Maturing a nanobody against a Cro/CI family regulator, one variant at a time

The target is a transcriptional regulator of the Cro/CI family from Lactobacillales, and the sequence used here may be only one domain of it. Its later part sets a mixed chemical problem. Bulky aromatic side chains sit close in sequence to a run of acidic ones, so a binder there has to offer greasy surface to the first and polar or positive groups to the second, without spoiling one while serving the other. The binder is a nanobody, a single antibody domain that usually reaches its target through three loops, CDR1, CDR2 and CDR3. Every contact and every verdict below is a structure prediction model's reading of the interface, not a laboratory result.

Target sequence: MNQWLKKKRESLGYTQESFAKEIGIAKTTYSSYEQGYRNPTVQTAKKMAKILQVPWTIFFDEEVLETYDF
Starting nanobody: QVQLQESGGGLVQAGGSLRLSCAASGQTFGIFLMGWFRQAPGKEREFVALINLRGGDTYYADSVQGRFTISRDNAETTVYLQMNSLKPEDTAVYYCAAYQRSLRNPRDYTSYWGQGTQVTVSS

Predicted complex (target, then binder):
């Protein structure tokens, strides 16, 4: 489960539904990213990263899951 | 400060295989993610494969999943792309990328790119 992603989305005032809409993907697809079932494509990661104001590489950085505290 | 050198490109028949290499040199401390992107004429550069150098997790574009394998050399900061079952659609310039963590701010990174190596797949 990607707690950093959930925390960052919530800090910007998005629900899963409103964030997914902003990115242009289904809510269920976005939910799978927060739950850790799927990784986004690099293209989708870059879209999310722009809104979240994080580097897109965070989605592929195993240390972020252990060290980030938002 | 980090230089990337690709090699292994060339001309190959459809169904054939190639192995690309990318060696990072210079100040390589903090490189945590390396991979491959490609660009065909008239198209945007697209993601091919990534490898996380700490845990070894790999990521692939759907179009290459099952045919391409990214791997690394434990002794040096070098990654490989084994490309099997090549198709004419794989024809592109392949670029190596490396992502280096900032020592002052671990949320930041510097990206480095090679000059590219041409892969041409004939039918």
């Amino acid at each position: 489960m990607n707690q950093w992603l959930k925390k960052k989305r919530e800090s910007l005032g998005y629900t899963q539904e409103s964030f997914a809409k902003e990115i242009g993907i289904a809510k269920t697809t976005y939910s799978s990213y927060e739950q850790g079932y799927r990784n986004p494509t690099v293209q989708t990661a870059k879209k999310m990263a722009k809104i979240l104001q994080v580097p897109w590489t965070i989605f592929f950085d195993e240390e972020v899951l252990e060290t980030y505290d938002f | 400060q980090v230089q990337l050198q690709e090699s292994g490109g060339g001309l190959v028949q459809a169904g054939g295989s190639l192995r690309l290499s990318c060696a990072a040199s210079g100040q390589t401390f903090g490189i945590f993610l390396m991979g491959w992107f490609r660009q065909a004429p008239g198209k945007e550069r697209e993601f091919v494969a990534l490898i996380n150098l700490r845990g070894g997790d790999t990521y692939y574009a759907d179009s290459v999943q099952g045919r391409f394998t990214i791997s690394r050399d434990n002794a040096e900061t070098t990654v490989y792309l084994q490309m099997n079952s090549l198709k004419p659609e794989d024809t592109a310039v392949y670029y190596c990328a490396a992502y280096q963590r900032s020592l002052r701010n671990p949320r930041d990174y510097t990206s480095y790119w090679g000059q590219g190596t041409q892969v041409t797949v004939s039918s």

Residues are numbered sequentially along each chain. The starting nanobody is the first current lead, and the model cannot place it on the target with any confidence. Until that changes, we can discuss the chemistry of a mutation but not trust its contacts.

The first variant carries four mutations, all in CDR2: leucine 50 to asparagine, arginine 54 to serine, aspartate 57 to proline, and tyrosine 59 to histidine. None of the old residues has a contact we can rely on. If we introduce these four together, what we will see is looser binding, according to the prediction. The new residues have no reliable contacts either. The set removes a greasy side chain, a positive charge and a phenol ring, and any of these losses might matter, but the variant cannot say which. The starting nanobody remains the current lead.

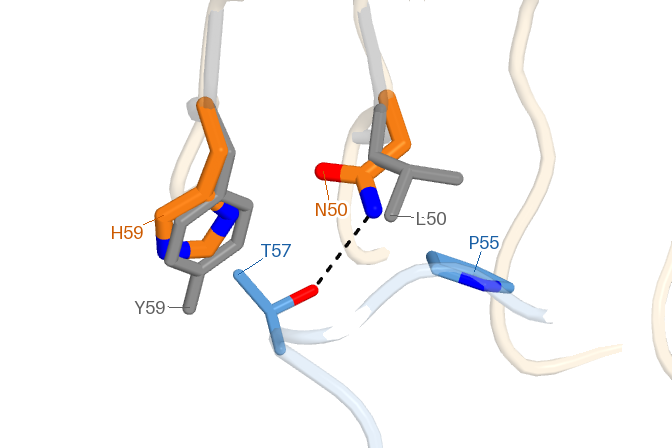
The mutations tyrosine 59 to histidine and leucine 50 to asparagine near the target's Pro55 and Thr57, with the old side chains in gray, the new ones in orange and the target's residues in blue. In every panel, a dashed line is a polar contact in that particular model; a bond that most other predictions lack is treated as absent in the text.

Next comes a single mutation in CDR3, tyrosine 99 to phenylalanine. It removes one hydroxyl and keeps the ring, and the old tyrosine has no dependable contact to lose. It seems that the Tyr99 to Phe variant binds the target about as strongly as the running best, as far as the model can tell. Phenylalanine has no trusted contact either. The likely reading is that the hydroxyl matters little here, though without a firm pose this is weak evidence. The mutation is not carried forward.

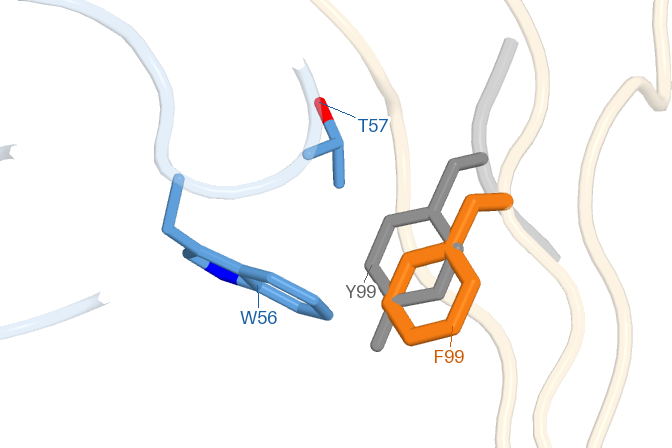
Tyrosine 99 to phenylalanine, shown with the target's Trp56 and Thr57.

The third variant spreads its mutations over all three loops: phenylalanine 32 to leucine in CDR1, tyrosine 59 to arginine in CDR2, and proline 106 to alanine with tyrosine 109 to arginine in CDR3. Again, no old contact can be trusted. Annotation for the binder: this set of four is predicted to make it bind the target worse. No reliable contacts appear. Three aromatic rings are gone, and the two added positive charges do not make up for whatever was lost, even though the target has acidic residues to offer. Which mutation does the harm stays open, and the lead is unchanged.

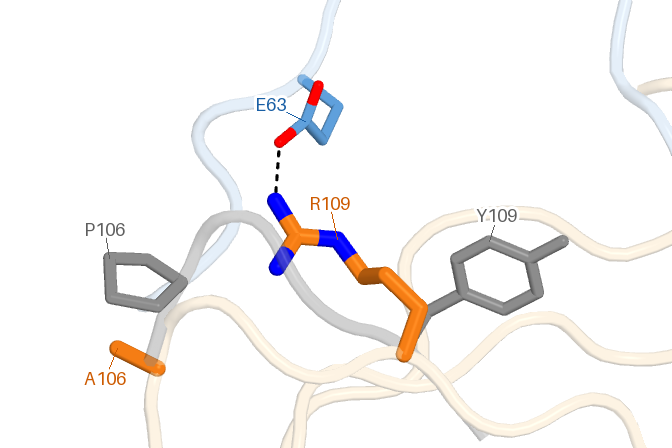
Tyrosine 109 to arginine and proline 106 to alanine, shown with the target's Glu63.

Now a single mutation in CDR1, leucine 33 to tyrosine, trades a compact greasy side chain for a larger ring with a hydroxyl. The leucine's own contacts are unknown at this stage. Following this mutation, the binder is expected to bind the target more weakly. The tyrosine has no trusted contacts, so the explanation is only a guess: the extra bulk or polarity may suit this position poorly. The starting nanobody stays in the lead.

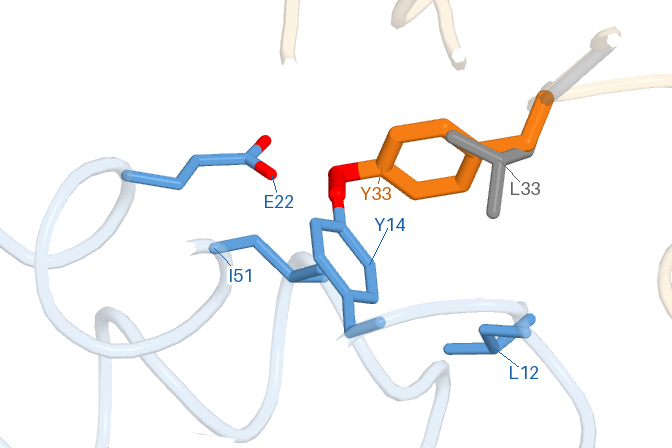
Leucine 33 to tyrosine, shown with the target's Leu12, Tyr14, Glu22 and Ile51.

The next variant combines arginine 54 to isoleucine and tyrosine 59 to arginine in CDR2 with arginine 107 to serine and tyrosine 109 to arginine in CDR3. The old residues still have no dependable contacts. The combined change seems to hurt in the model's estimate. The new side chains are no better placed. The set takes positive charge from two positions and puts it at two others in place of aromatic rings, so one possible reason is that the charge now sits in less useful places. The four cannot be separated, and none is kept.

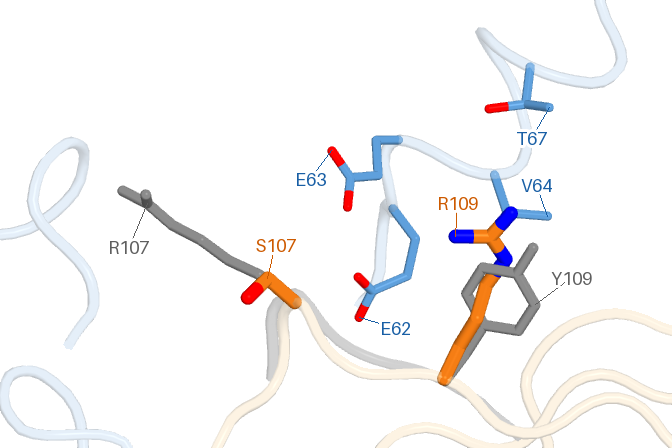
Tyrosine 109 to arginine and arginine 107 to serine, shown with the target's Glu62, Glu63, Val64 and Thr67.

The following variant also starts from the original nanobody. In CDR2, asparagine 52 becomes arginine and tyrosine 59 becomes phenylalanine; in CDR3, leucine 103 becomes isoleucine and arginine 107 becomes alanine. The old residues have no trusted contacts. Logged: these four mutations. Predicted affinity for the target: improved, by a large margin.

A readable interface now appears. The side chain of Arg52 hydrogen-bonds to the target's Asn39 and to the backbone of Phe60, lies against Phe60 and Glu62, and forms a salt bridge with Glu62. Phe59 rests on the target's Asn39 and Phe60, Ala107 sits against Tyr68 and Phe70, and Ile103 has no steady contact. A positive, hydrogen-bonding side chain suits this acidic, polar corner, which probably helps, but the gain belongs to the set. All four mutations are carried forward in the new current lead.

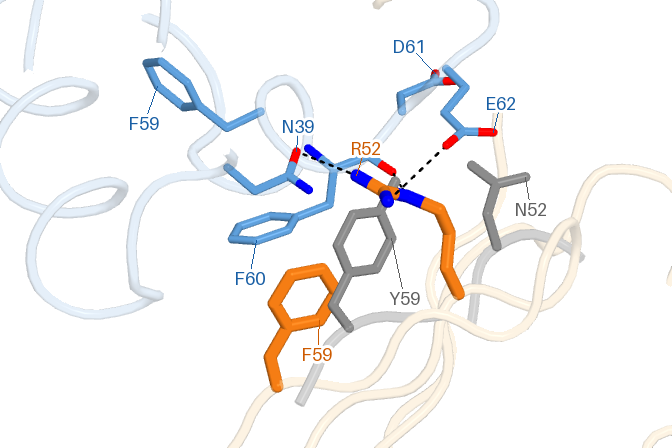
Asparagine 52 to arginine and tyrosine 59 to phenylalanine, shown with the target's Asn39, Phe59, Phe60, Asp61 and Glu62.

With a pose to read, we return to CDR1. Phenylalanine 32 lies against the target's Phe60 and Asp61, and the mutation is phenylalanine 32 to methionine. If we introduce it, what we will see is steady binding, by the model's estimate. Met32 keeps its contact with Asp61 and swaps Phe60 for Thr57, while the binder's Leu50 comes to rest on Phe60. Methionine is also large and greasy, which may be why it can stand in. The lead does not change.

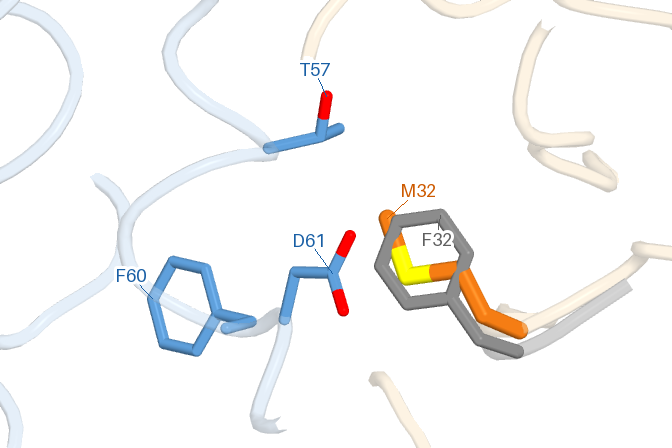
Phenylalanine 32 to methionine, shown with the target's Thr57, Phe60 and Asp61.

Another set of four follows: phenylalanine 32 to tyrosine, arginine 52 to glycine, isoleucine 103 to serine, and alanine 107 to threonine. In the lead, Phe32 touches the target's Phe60 and Asp61, Arg52 holds Asn39, Phe60 and Glu62 as described, Ile103 touches nothing steadily, and Ala107 meets Tyr68 and Phe70. It seems that this variant binds the target less strongly than the running best, in the model's view.

Tyr32 keeps only Asp61, Gly52 retains a marginal touch on Glu62, Ser103 makes no steady contact, and Thr107 meets Pro55 and Phe70. The backbones of Arg54 and Gly55 gain hydrogen bonds to Glu62, but Arg101 loses its contact with Asp61, and Tyr109 loses Ile58 and its hydrogen bond to Asp61. Glycine has no side chain to replace arginine's charge and hydrogen bonds, a plausible part of the cost, though the mutations came together. None is kept.

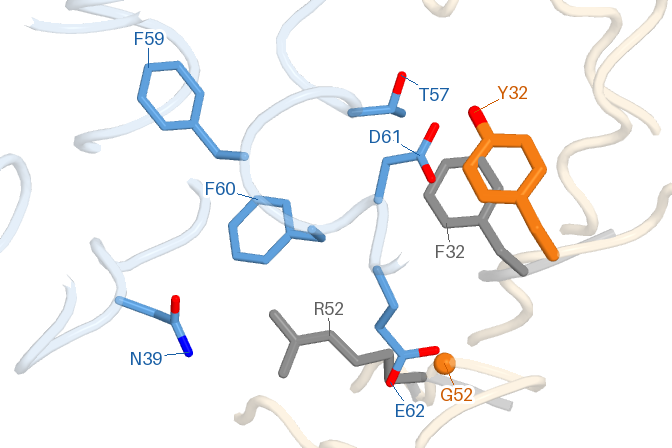
Arginine 52 to glycine and phenylalanine 32 to tyrosine, shown with the target's Asn39, Thr57, Phe59, Phe60, Asp61 and Glu62.

One position from that set is now tested alone. In CDR3, alanine 107, which sits against the target's Tyr68 and Phe70, goes back to the original arginine. Annotation for the binder: this mutation makes it bind the target no differently, as predicted. Arg107 has only slight contact with Pro55 and Phe70. The small alanine contact may simply contribute little, so losing it costs little. Alanine stays in the lead.

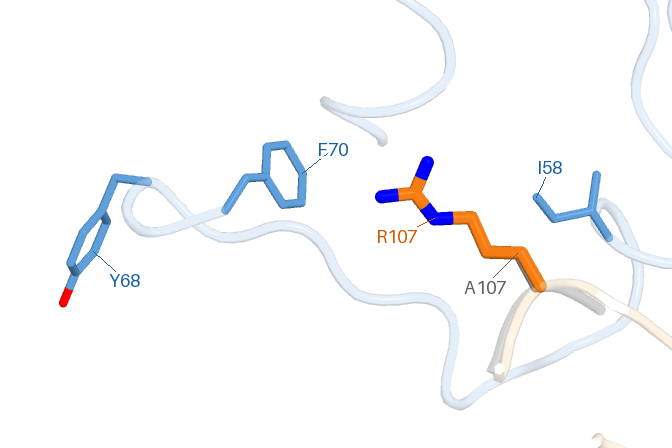
Alanine 107 to arginine, shown with the target's Ile58, Tyr68 and Phe70.

In CDR1, isoleucine 31 to threonine replaces a greasy side chain with a smaller, polar one. The isoleucine has no steady contact with the target. Following this mutation, the binder is predicted to bind the target more strongly. Thr31 makes no steady contact either, so the interface does not explain the gain. The mutation is carried forward, and the current lead now has Thr31.

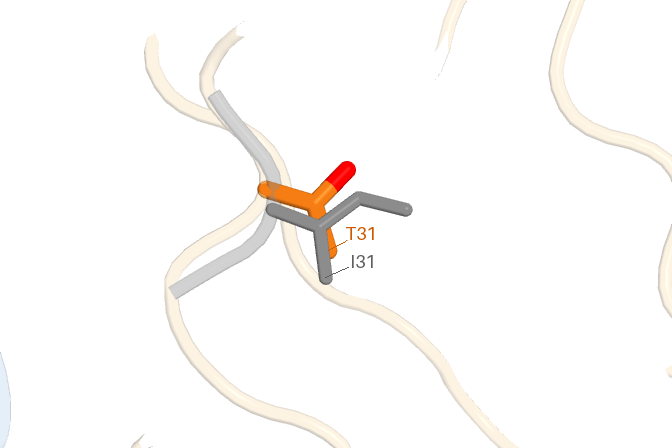
Isoleucine 31 to threonine, with no target residue close enough to be drawn.

The next variant changes four positions at once: leucine 33 to isoleucine, arginine 52 to serine, tyrosine 99 to phenylalanine, and arginine 101 to histidine. In the lead, Leu33 packs against the target's Thr57 and Phe60, Arg52 keeps its bonds to Asn39, Phe60 and Glu62, Tyr99 lies on Trp56 and Thr57, and Arg101 forms salt bridges with Asp61 and Glu63. The four together seem to hurt, and the predicted loss is large. The model no longer finds a placement it trusts, so there are no new contacts to describe. Two arginines that faced acidic residues are gone, which may be much of the reason, but the set does not isolate them. The lead stands.

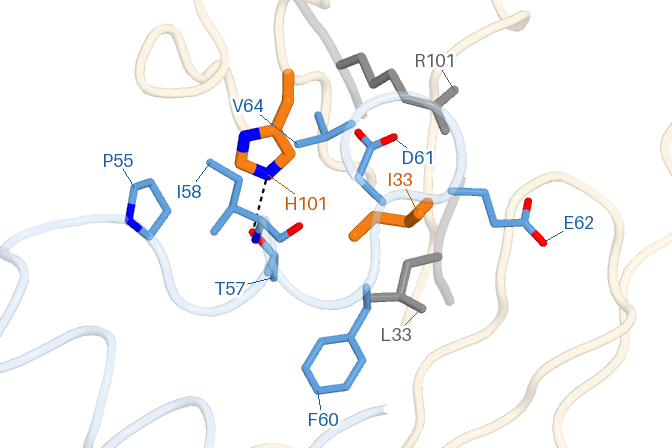
Arginine 101 to histidine and leucine 33 to isoleucine, shown with the target's Pro55, Thr57, Ile58, Phe60, Asp61, Glu62 and Val64.

Proline 106, in CDR3, rests against the target's Tyr68. The mutation is proline 106 to leucine, one greasy side chain for another. Logged: proline 106 to leucine. Predicted affinity for the target: maintained. Leu106 has only a faint contact with Tyr68. Since weakening this contact changes little, it is probably a minor one. Proline stays.

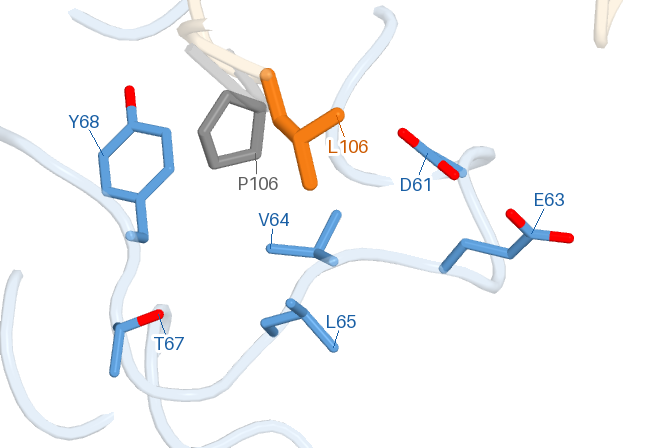
Proline 106 to leucine, shown with the target's Asp61, Glu63, Val64, Leu65, Thr67 and Tyr68.

Tyrosine 99 returns, this time alone and changed to arginine. In the lead its ring lies on the target's Trp56 and Thr57. If we introduce this mutation, what we will see is much looser binding, the model predicts. Arg99 still touches Thr57 and gains a hydrogen bond to it, but contact with Trp56 is gone, and Tyr109 also loses Thr57. Arginine is not aromatic, and a charged group is probably a poor substitute for a ring against tryptophan. The lead keeps its tyrosine.

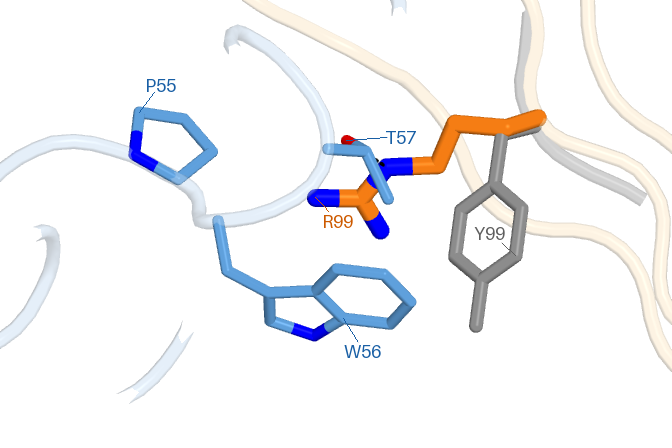
Tyrosine 99 to arginine, shown with the target's Pro55, Trp56 and Thr57.

Four mutations come next: phenylalanine 32 to tyrosine, asparagine 105 to isoleucine, proline 106 to alanine, and alanine 107 to glycine. The old Phe32 touches the target's Phe60 and Asp61, Asn105 only grazes Asp69, and Pro106 and Ala107 both sit against Tyr68. It seems that this variant binds the target less strongly than the running best, again as a prediction.

Tyr32 actually gains, with hydrogen bonds to the side chain and backbone of Thr57 and contacts with Thr57, Phe60 and Asp61. Ala106 keeps Tyr68, Gly107 hardly reaches it, Ile105 has no steady contact, and Tyr109 loses Thr57. The new hydrogen bonds evidently do not offset the rest, but which loss matters most is unclear. No mutation is kept.

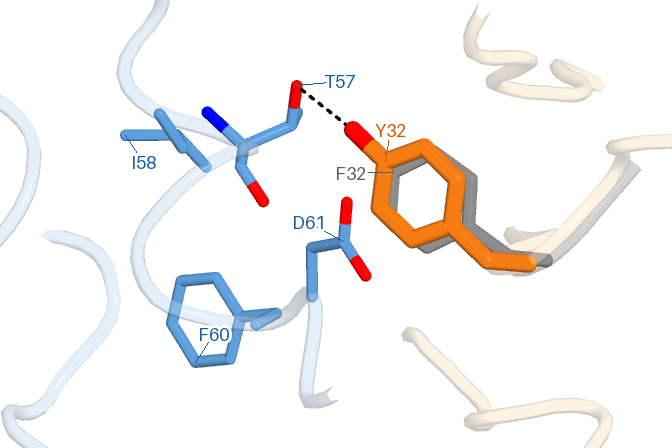
Phenylalanine 32 to tyrosine, shown with the target's Thr57, Ile58, Phe60 and Asp61.

Tyrosine 109, near the end of CDR3, touches the target's Pro55, Thr57, Ile58 and Asp61 and hydrogen-bonds to Asp61. The mutation is tyrosine 109 to leucine. Annotation for the binder: this mutation makes it bind the target far worse, by prediction. Leu109 keeps only Pro55. Leucine is greasy but has neither the ring nor the hydroxyl, so it cannot replace the hydrogen bond, a likely reason for the loss. Tyrosine stays.

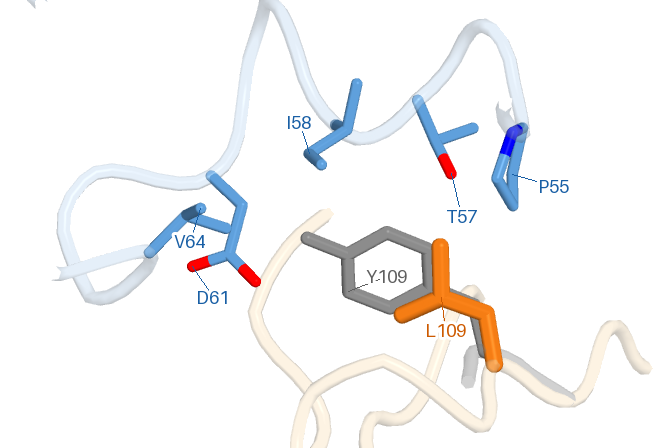
Tyrosine 109 to leucine, shown with the target's Pro55, Thr57, Ile58, Asp61 and Val64.

Back in CDR1, phenylalanine 32 to glycine removes the side chain that lies against the target's Phe60 and Asp61. Following this mutation, the binder is predicted to bind the target much more weakly. The model loses its confident placement, so no new contacts can be read. Glycine offers no greasy surface at all, which probably explains the contrast with methionine. The lead is unchanged.

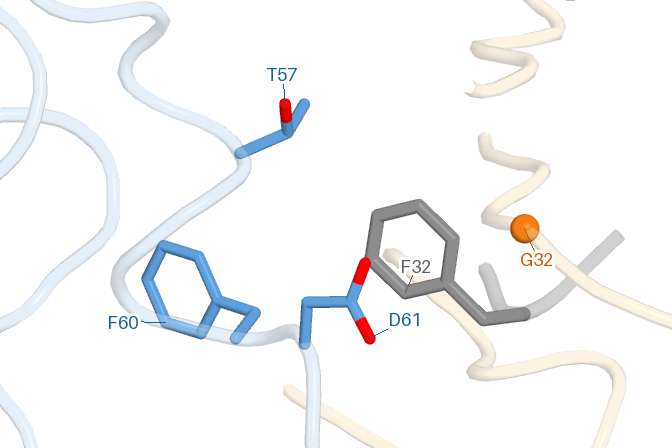
Phenylalanine 32 to glycine, shown with the target's Thr57, Phe60 and Asp61.

In CDR2, glycine 55 to serine adds a small hydroxyl group. In the lead, Gly55 has no steady contact with the target. The mutation seems to help, on the model's estimate. Ser55 now hydrogen-bonds to the target's Glu62 through both its backbone and its side chain. Arg52 adds a bond to the backbone of Phe59 but gives up its salt bridge with Glu62, and Asn105 gains a bond to the backbone of Asp69. A small polar group suits an acidic neighbor, a likely reason for the gain. Serine 55 is carried forward.

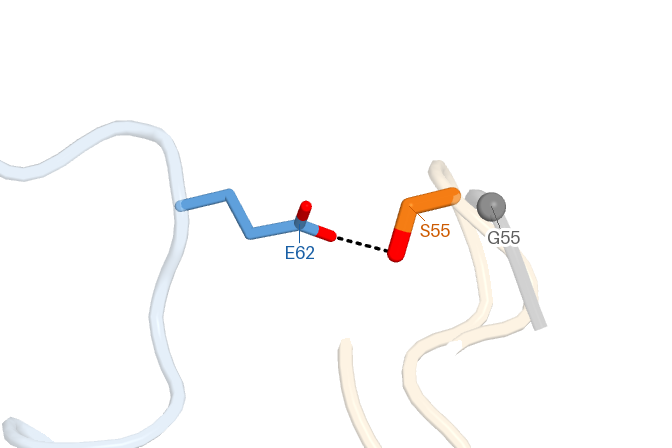
Glycine 55 to serine, shown with the target's Glu62.

This last lead is the best design overall, and its predicted binding is far stronger than that of the starting nanobody. It differs from the start by Thr31, Arg52, Ser55, Phe59, Ile103 and Ala107, and the model is now confident of the interface.

Final nanobody: QVQLQESGGGLVQAGGSLRLSCAASGQTFGTFLMGWFRQAPGKEREFVALIRLRSGDTFYADSVQGRFTISRDNAETTVYLQMNSLKPEDTAVYYCAAYQRSIRNPADYTSYWGQGTQVTVSS

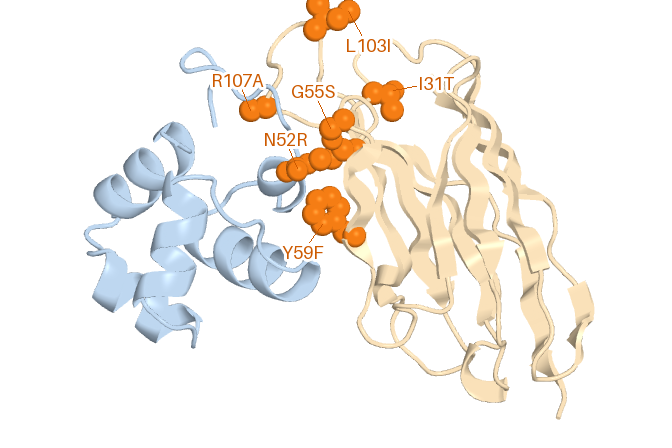
The whole final complex, with the target in pale blue, the binder in pale orange, and the side chains that differ from the start as orange spheres.

What does this target want from a binder? The predictions favor aromatic or greasy side chains against its aromatic patch. The clearest cases are the binder's Tyr99, which needs a ring to lie on Trp56, and Tyr109, which needs both its packing and its hydrogen bond to Asp61. Position 32 needs a large greasy side chain: phenylalanine and methionine serve equally, while glycine fails. Leucine suits position 33, where tyrosine alone is predicted to be worse.

For the acidic stretch, the predictions favor positive and hydrogen-bonding groups. Arg52 reaches Asn39, Glu62 and nearby backbone, Arg54 pairs with Glu63, Arg101 pairs with Asp61 and Glu63, and Ser55 bonds to Glu62. Only serine 55 was shown to help by itself; the case for the arginines rests on their contacts and on combined variants. Positions 106 and 107 look more forgiving, since single changes there made little difference.

The things to avoid are arginine in place of the ring at 99, leucine at 109, and the loss of the side chain at 32. One blemish remains: the binder's Asp57 lies close to the target's Glu62, and like charges repel. Replacing it was tried only within the first set of four, before there was a pose to trust, so that question is still open.